The target is an acetyltransferase (GNAT) family protein from Actinomycetota.

Target sequence: MRIRAVRESELELLQEIERAAGQAFRDIGMPEIAEDPPLPVSVLDGYRRAGRAWVADLDGPAGYVITDVVDGHPHVEQVSVHPRAARRGVGRALIGHLAAPVLTLTTFAEVPWNAPYYRRLGFVELADAELTPALREIREREAEHGLDRWPRICMRRCL

Starting minibinder sequence: MTEAERLAALLDEFHDRIVALPRGHSPENERRYDALTAEFRRALRERFGAGPDDDPDAAAVYDAFLKLLDDWASSAERRRRV

Backbone model:
Amino acid sequence: MRIRAVRESELELLQEIERAAGQAFRDIGMPEIAEDPPLPVSVLDGYRRAGRAWVADLDGPAGYVITDVVDGHPHVEQVSVHPRAARRGVGRALIGHLAAPVLTLTTFAEVPWNAPYYRRLGFVELADAELTPALREIREREAEHGLDRWPRICMRRCL
Amino acid sequence: MTEAERLAALLDEFHDRIVALPRGHSPENERRYDALTAEFRRALRERFGAGPDDDPDAAAVYDAFLKLLDDWASSAERRRRV
Repeated sequence: MRIRAVRESELELLQEIERAAGQAFRDIGMPEIAEDPPLPVSVLDGYRRAGRAWVADLDGPAGYVITDVVDGHPHVEQVSVHPRAARRGVGRALIGHLAAPVLTLTTFAEVPWNAPYYRRLGFVELADAELTPALREIREREAEHGLDRWPRICMRRCL
Repeated sequence: MTEAERLAALLDEFHDRIVALPRGHSPENERRYDALTAEFRRALRERFGAGPDDDPDAAAVYDAFLKLLDDWASSAERRRRV
């Protein structure tokens, strides 16, 4: 398995990975999340151009990660692993590739492959008082788009 | 180098500059988006010799720039996190 930059020809495959990975949300009563569309190809191409989009190559793209820059640090915007590659350490390898002293993300607090998973990777939950203005703005936008129907948190990992 | 190739190269240069900006419609980001848009219009005049109001090829490239910028900025509002 190799972690590498996504190719322009692979951007639709990222959308397929996202749709496939999202299906697990149906099993826990969150079909709205399973049906959420992936980012448009033009936006994914933006992450590619910025050098902030990577794939796990396991006989082709099996997972991906994209990051924003928030407070001068990478913020994981999305990480998704195709179900065909589940439990092979793909998500850990993608996150580890970022190799940053500080990483942040937002995620569902109670979904087993979300906050519990990131906790095992060394992320800790930030309390509301610990949110920077930029992280608070992200959380406010998420709430405006209905994500707070389910408990959500911001997490940070420091190396 | 053809005029079309020069316009495509200009759009590529500014696409890279769009994605260097934070996503999302905030007052600070809107100021940055407006400044970049003004810069793109100036670059069209300086490097192409015409603006979007007076040349259809410049207009098409300007519309493509605006679309890329809007897609980027609005994407902060359209994606649900996993």

All the structures and binding effects described here were predicted by computation, and none was measured.

Trial 1 made the edit A76G in the binder's third helix, where Ala76 rested against the target's Arg141. The result was a predicted loss, and the starting design remained the current lead. The variant could not be placed on the target with confidence, so its contacts were unknown. Glycine lacks alanine's methyl group and makes a helix more flexible, and either difference may have contributed.

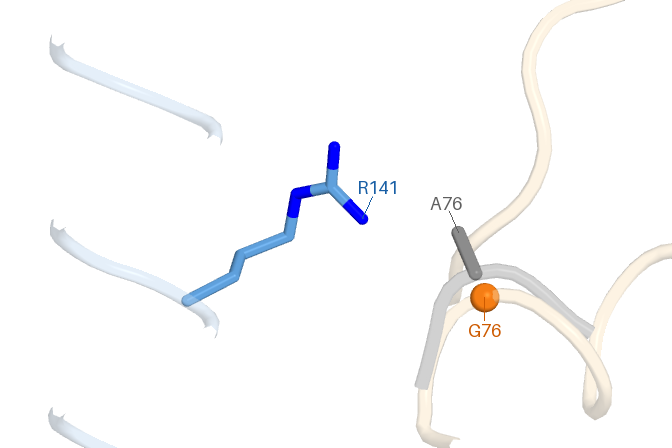
The A76G edit beside the target's Arg141, with the old side chain in gray, the new one in orange and target residues in blue. Only one of the repeated predictions is pictured each time, with dashes for its possible hydrogen bonds; the discussion ignores those that don't recur across predictions.

Trial 2 tested V82I at the binder's C-terminus. Val82 touched the target's Gln78 and formed a backbone hydrogen bond with it. Predicted binding was about the same, and the edit was not kept. Isoleucine retained those contacts, reached the target's Val76, Leu105 and Tyr118, and added a backbone hydrogen bond to its Asn114. Elsewhere, the binder's Glu77 gained a salt bridge with the target's Arg141. Additional contacts in a model do not necessarily make a better design.

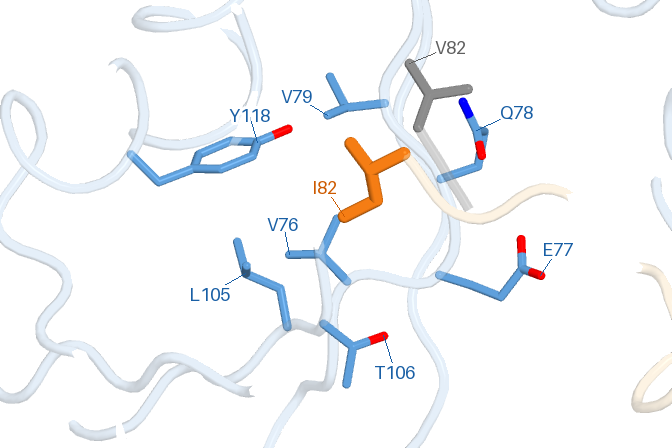
The V82I edit among the target's Val76, Gln78, Leu105 and Tyr118.

In trial 3, S75D replaced a third-helix serine that lay against the target's Val43. This variant was predicted to bind worse and was dropped. Its position on the target was uncertain. One plausible reason is that a carboxylate is costly to pull out of water and set beside a nonpolar valine.

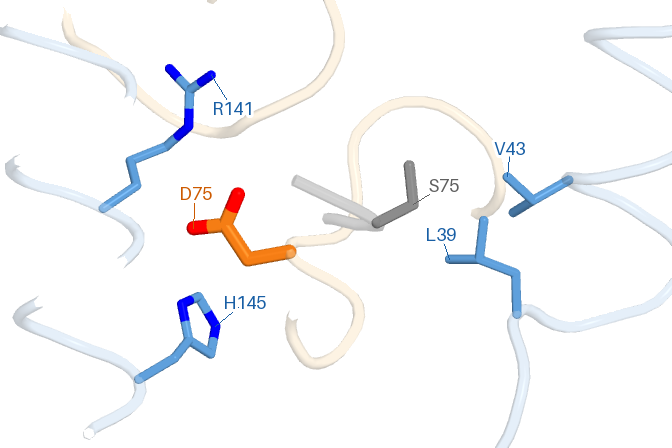
The S75D edit near the target's Leu39, Val43, Arg141 and His145.

Trial 4 combined H15K in the first helix with L68F in the third. The binder's His15 lay against the target's Arg49 and hydrogen-bonded to it, while Leu68 had no consistent contact with the target. Together the edits gave a large predicted gain, and the variant became the current lead.

Lys15 still lay along the target's Arg49, but it lost the hydrogen bond and brought two positive charges close together. Phe68 reached the target's Ser42, as did the side of the binder's Asp71, which already hydrogen-bonded to that serine. The binder's Val82 no longer nestled against the target's Gln78. A broad aromatic ring covering more of the target's helix is an appealing explanation, but neither edit was tested alone, so the credit belongs to the pair.

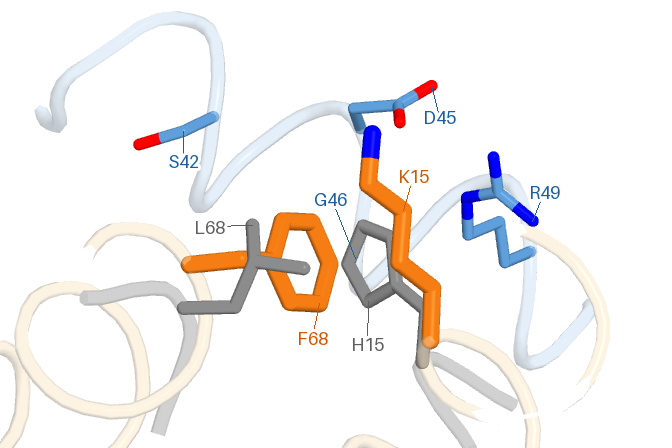
The H15K and L68F edits beside the target's Ser42, Asp45, Gly46 and Arg49.

Trial 5 introduced V19P late in the first helix, where Val19 touched the target's Gly46, Arg49 and Ala50. The variant was predicted to bind better and took over as the current lead. Proline kept the contacts with Gly46 and Ala50, gave up the one with Arg49, and formed a backbone hydrogen bond with the target's Arg52. The binder's Arg23 stopped leaning on the target's Tyr47. Proline often disrupts a helix, but near the end of this one it may have fixed the backbone in a useful shape while fitting over the target's small residues.

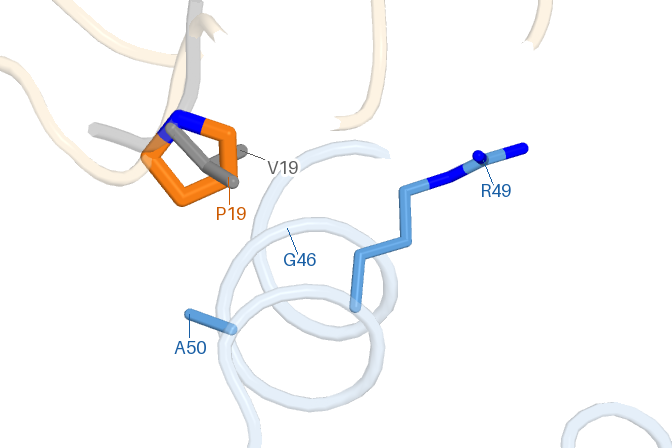
The V19P edit facing the target's Gly46, Arg49 and Ala50.

Trial 6 moved to the second helix with Y33L. The binder's Tyr33 had no lasting contact with the target. A large predicted loss followed, and the edit was discarded. No reliable bound arrangement emerged, and the interface contacts did not explain the result. Tyrosine may have supported the binder's own fold, holding the contact helices in place in a way that the smaller leucine could not.

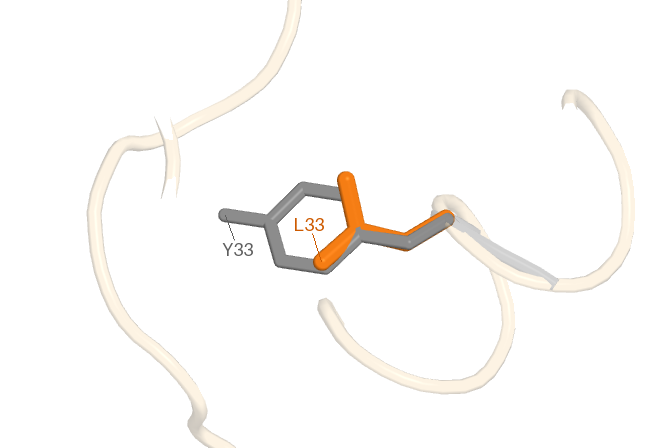
The Y33L edit, with the variant laid onto the earlier design's pose and no target residue near enough to be drawn.

Trial 7 paired D71E with W72F in the third helix. Asp71 touched and hydrogen-bonded to the target's Ser42, and Trp72 spread across the target's Val43, Gly46 and Tyr47. The pair was predicted to bind far worse than the current lead and was dropped. The modelled complex was too uncertain to assign contacts. Glutamate's extra carbon could have misplaced the hydrogen bond, and phenylalanine could have covered too little surface, but the two effects could not be separated.

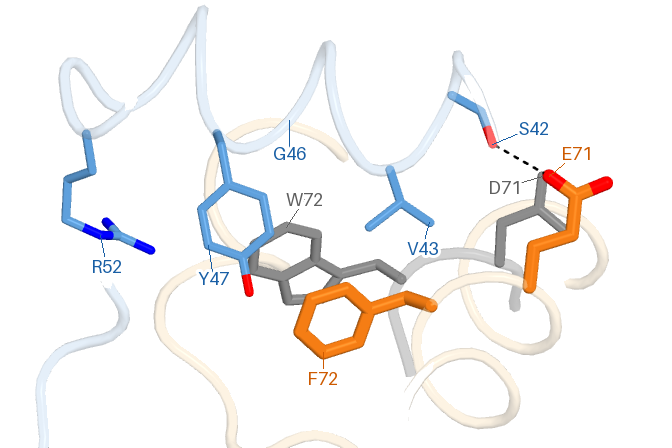
The D71E and W72F edits near the target's Ser42, Val43, Gly46 and Tyr47.

Trial 8 changed only the tryptophan, with W72Y, again at its contact with the target's Val43, Gly46 and Tyr47. Here too the predicted loss was large, and Trp72 stayed. The variant had no dependable placement on the target. Glycine leaves a hollow on the face of a helix, and tryptophan's double ring probably filled the one at the target's Gly46 better than a single ring could. That reading would also fit phenylalanine in the previous trial.

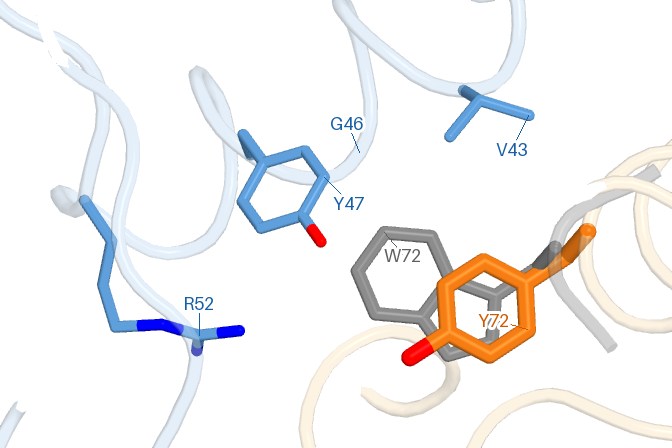
The W72Y edit near the target's Val43, Gly46, Tyr47 and Arg52.

Trial 9 made R79L in the binder's tail. Arg79 formed a salt bridge with the target's Asp36 and a hydrogen bond to the backbone of its Glu32. It also touched the target's His145 and Leu147 and sat close to the like charge of its Arg149. The prediction was essentially unchanged, so the current lead stood. Leucine touched only Asp36, with a backbone hydrogen bond to it, and the binder's Arg78 lost contact with the target's Pro40. Relief from charge repulsion may have offset the missing interactions, or an exposed salt bridge may have been worth little.

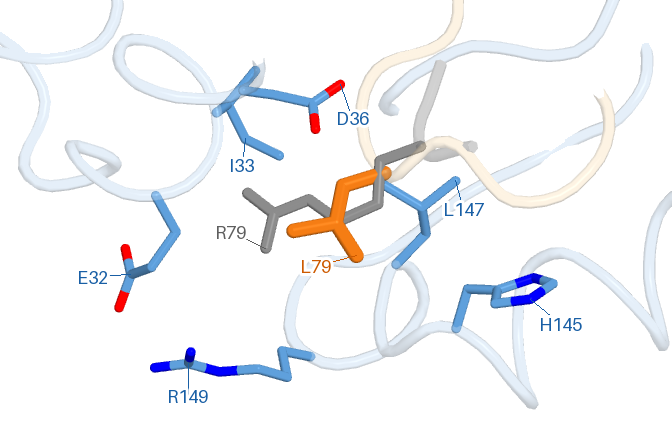
The R79L edit near the target's Glu32, Asp36, His145, Leu147 and Arg149.

Trial 10 shortened an acidic side chain at the end of the third helix with E77D. The binder's Glu77 rested on the target's His145 and made a backbone hydrogen bond with it. There was no clear change in predicted binding, and the edit was not carried forward. Aspartate preserved both interactions and formed a salt bridge with the target's Arg141, which also gained a backbone hydrogen bond with the binder's His25. Either acid appeared to suit this spot beside a histidine and an arginine.

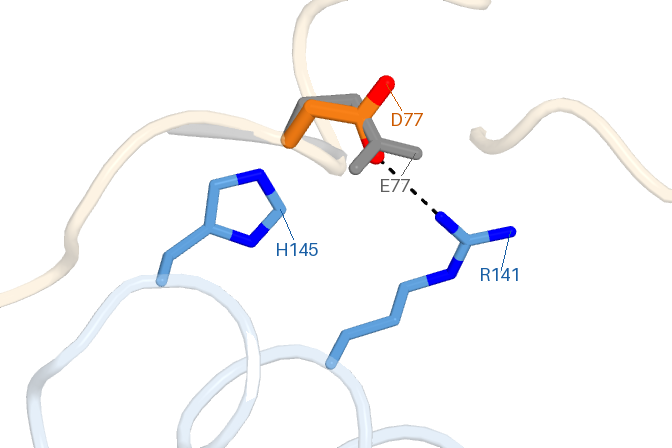
The E77D edit beside the target's Arg141 and His145.

Trial 11 tried E77A at the same position, replacing the binder's glutamate that lay against the target's His145. The variant was predicted to bind much worse and was set aside. Alanine only grazed His145, and the backbone hydrogen bond was gone. Further along, the binder's Arg78 lost the target's Pro40, and Val82 lost its backbone hydrogen bond with the target's Gln78. Since aspartate was tolerated, an acidic group of either length probably helped secure the end of the helix and position the tail.

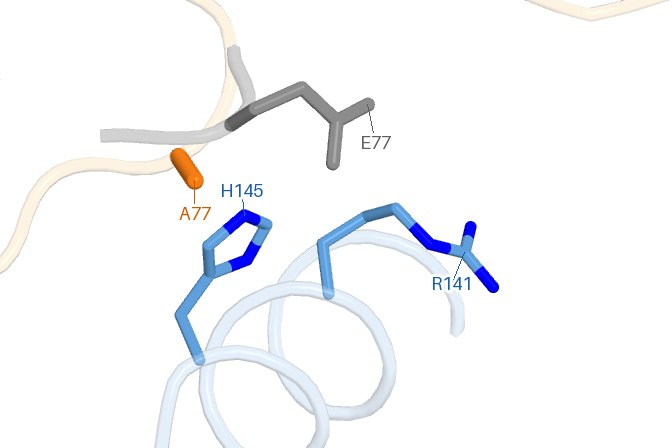
The E77A edit beside the target's Arg141 and His145.

Trial 12 made two third-helix edits, F68A and A76L. In the current lead, Phe68 touched the target's Ser42 and Gly46, while Ala76 just brushed its Arg141. The combination brought a large predicted loss, and neither edit was kept. Ala68 had no persistent contact with the target, whereas Leu76 settled against Arg141. Removal of the ring would be consistent with trial 4, but crowding by the leucine could not be ruled out.

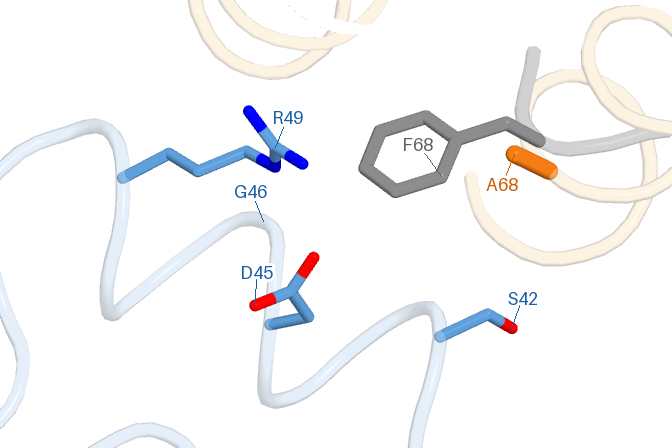
The F68A edit near the target's Ser42, Asp45, Gly46 and Arg49.

Trial 13 repeated A76G, this time on the current lead, where Ala76 made only glancing contact with the target's Arg141. As in trial 1, the variant was predicted to bind worse, and alanine was retained. Glycine skimmed the target's Arg141 and His145. With so little contact to lose, a less stable helix was the likelier cause.

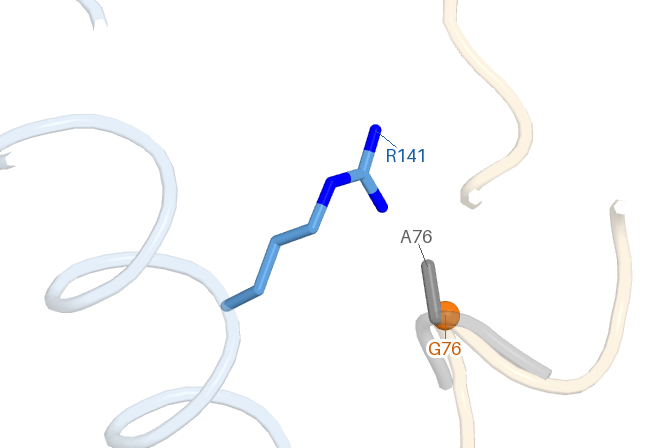
The A76G edit near the target's Arg141.

Trial 14 joined S75T with V82I. Ser75 lay against the target's Val43, and Val82 touched the target's Glu77 and made backbone hydrogen bonds with its Gln78, Thr107 and Asn114. The predicted loss was large, leaving the current lead in place.

Thr75 still touched Val43. Ile82 met the target's Val76, Val79, Leu105 and Tyr118, but kept only the hydrogen bond with Thr107. The binder's Arg23 lost its salt bridge with the target's Asp68, and its Arg78 lost the target's Pro40. V82I alone had been neutral, which casts suspicion on threonine, a branched residue that sits less comfortably in helices. However, that earlier test used the starting design, so either edit could have been responsible.

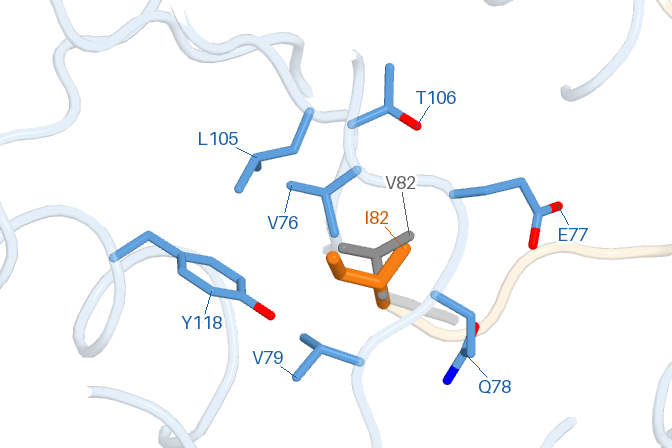
The V82I edit among the target's Val76, Gln78, Val79, Leu105 and Tyr118.

Trial 15 returned to the tail with R79Q, replacing the arginine that paired with the target's Asp36 and touched its Glu32, His145 and Leu147. Predicted binding held roughly level, and Arg79 stayed. Glutamine hydrogen-bonded to the backbone of His145 and touched Leu147. Charged, nonpolar and neutral polar residues had all fared similarly here, suggesting that the salt bridge was dispensable.

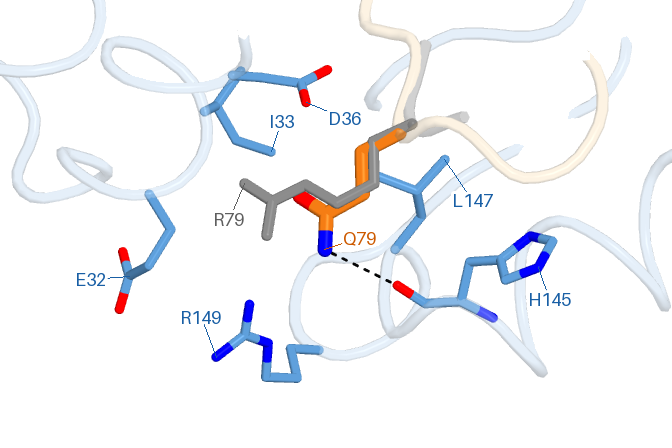
The R79Q edit near the target's Glu32, Asp36, His145, Leu147 and Arg149.

Trial 16 made H25R in the loop after the first helix, where His25 had no regular contact with the target. The edit produced a predicted gain and was carried into the current lead. Arg25 made no regular contact either, so the contacts did not account for the improvement. A change in loop shape or a longer-range attraction to acidic target residues was possible.

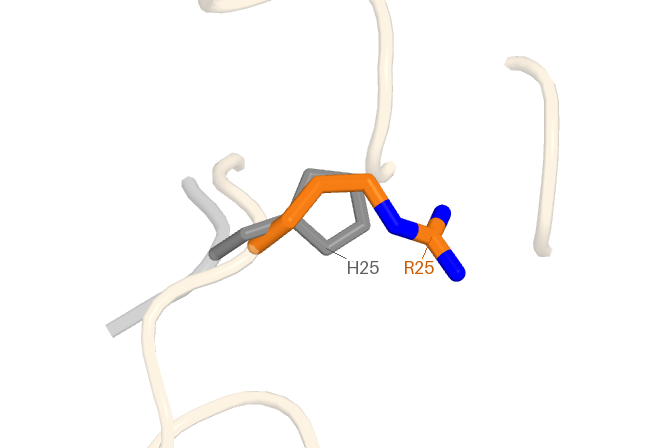
The H25R edit, with no target residue close enough to be drawn.

That variant was the best design overall. It carried H15K, V19P, H25R and L68F, had a confidently modelled interface, and was predicted to bind far better than the starting design.

Final sequence: MTEAERLAALLDEFKDRIPALPRGRSPENERRYDALTAEFRRALRERFGAGPDDDPDAAAVYDAFLKFLDDWASSAERRRRV

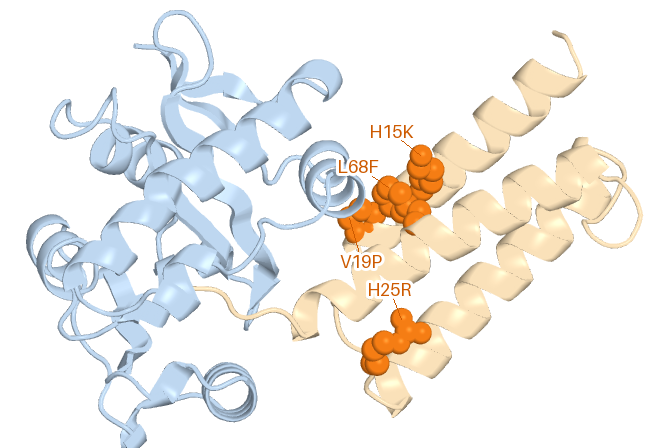
The whole final complex, with the target in pale blue, the binder in pale orange and the side chains that differ from the start as orange spheres.

The predictions favored a binder that closely covered the target's helix from Ser42 to Ala50. That meant the large ring of Trp72 over the target's Val43, Gly46 and Tyr47, and the compact Pro19 against its Gly46 and Ala50. Phe68 beside the target's Ser42 and Lys15 beside its Arg49 were favored as a pair. Charged binder residues bordered this patch: Asp71 hydrogen-bonded to the target's Ser42, Asp12 and Asp16 paired with its Arg49, and Arg23 paired with its Asp68 and Glu77. None of these charged border residues was edited alone.

Toward the binder's C-terminus, the predictions favored a small, uncharged serine at 75, alanine at 76, and an acid at 77 next to the target's His145. The tail reached the target's Glu18 through Arg80 and Arg81, and its Gln78 and Thr107 through backbone hydrogen bonds from Val82, while position 79 accepted varied side chains. Away from direct contact, Arg25 and Tyr33 were preferred. The changes to avoid, by these predictions, were a smaller ring at 72, aspartate at 75, glycine at 76, alanine at 77 and leucine at 33, along with the pairs D71E with W72F, F68A with A76L, and S75T with V82I.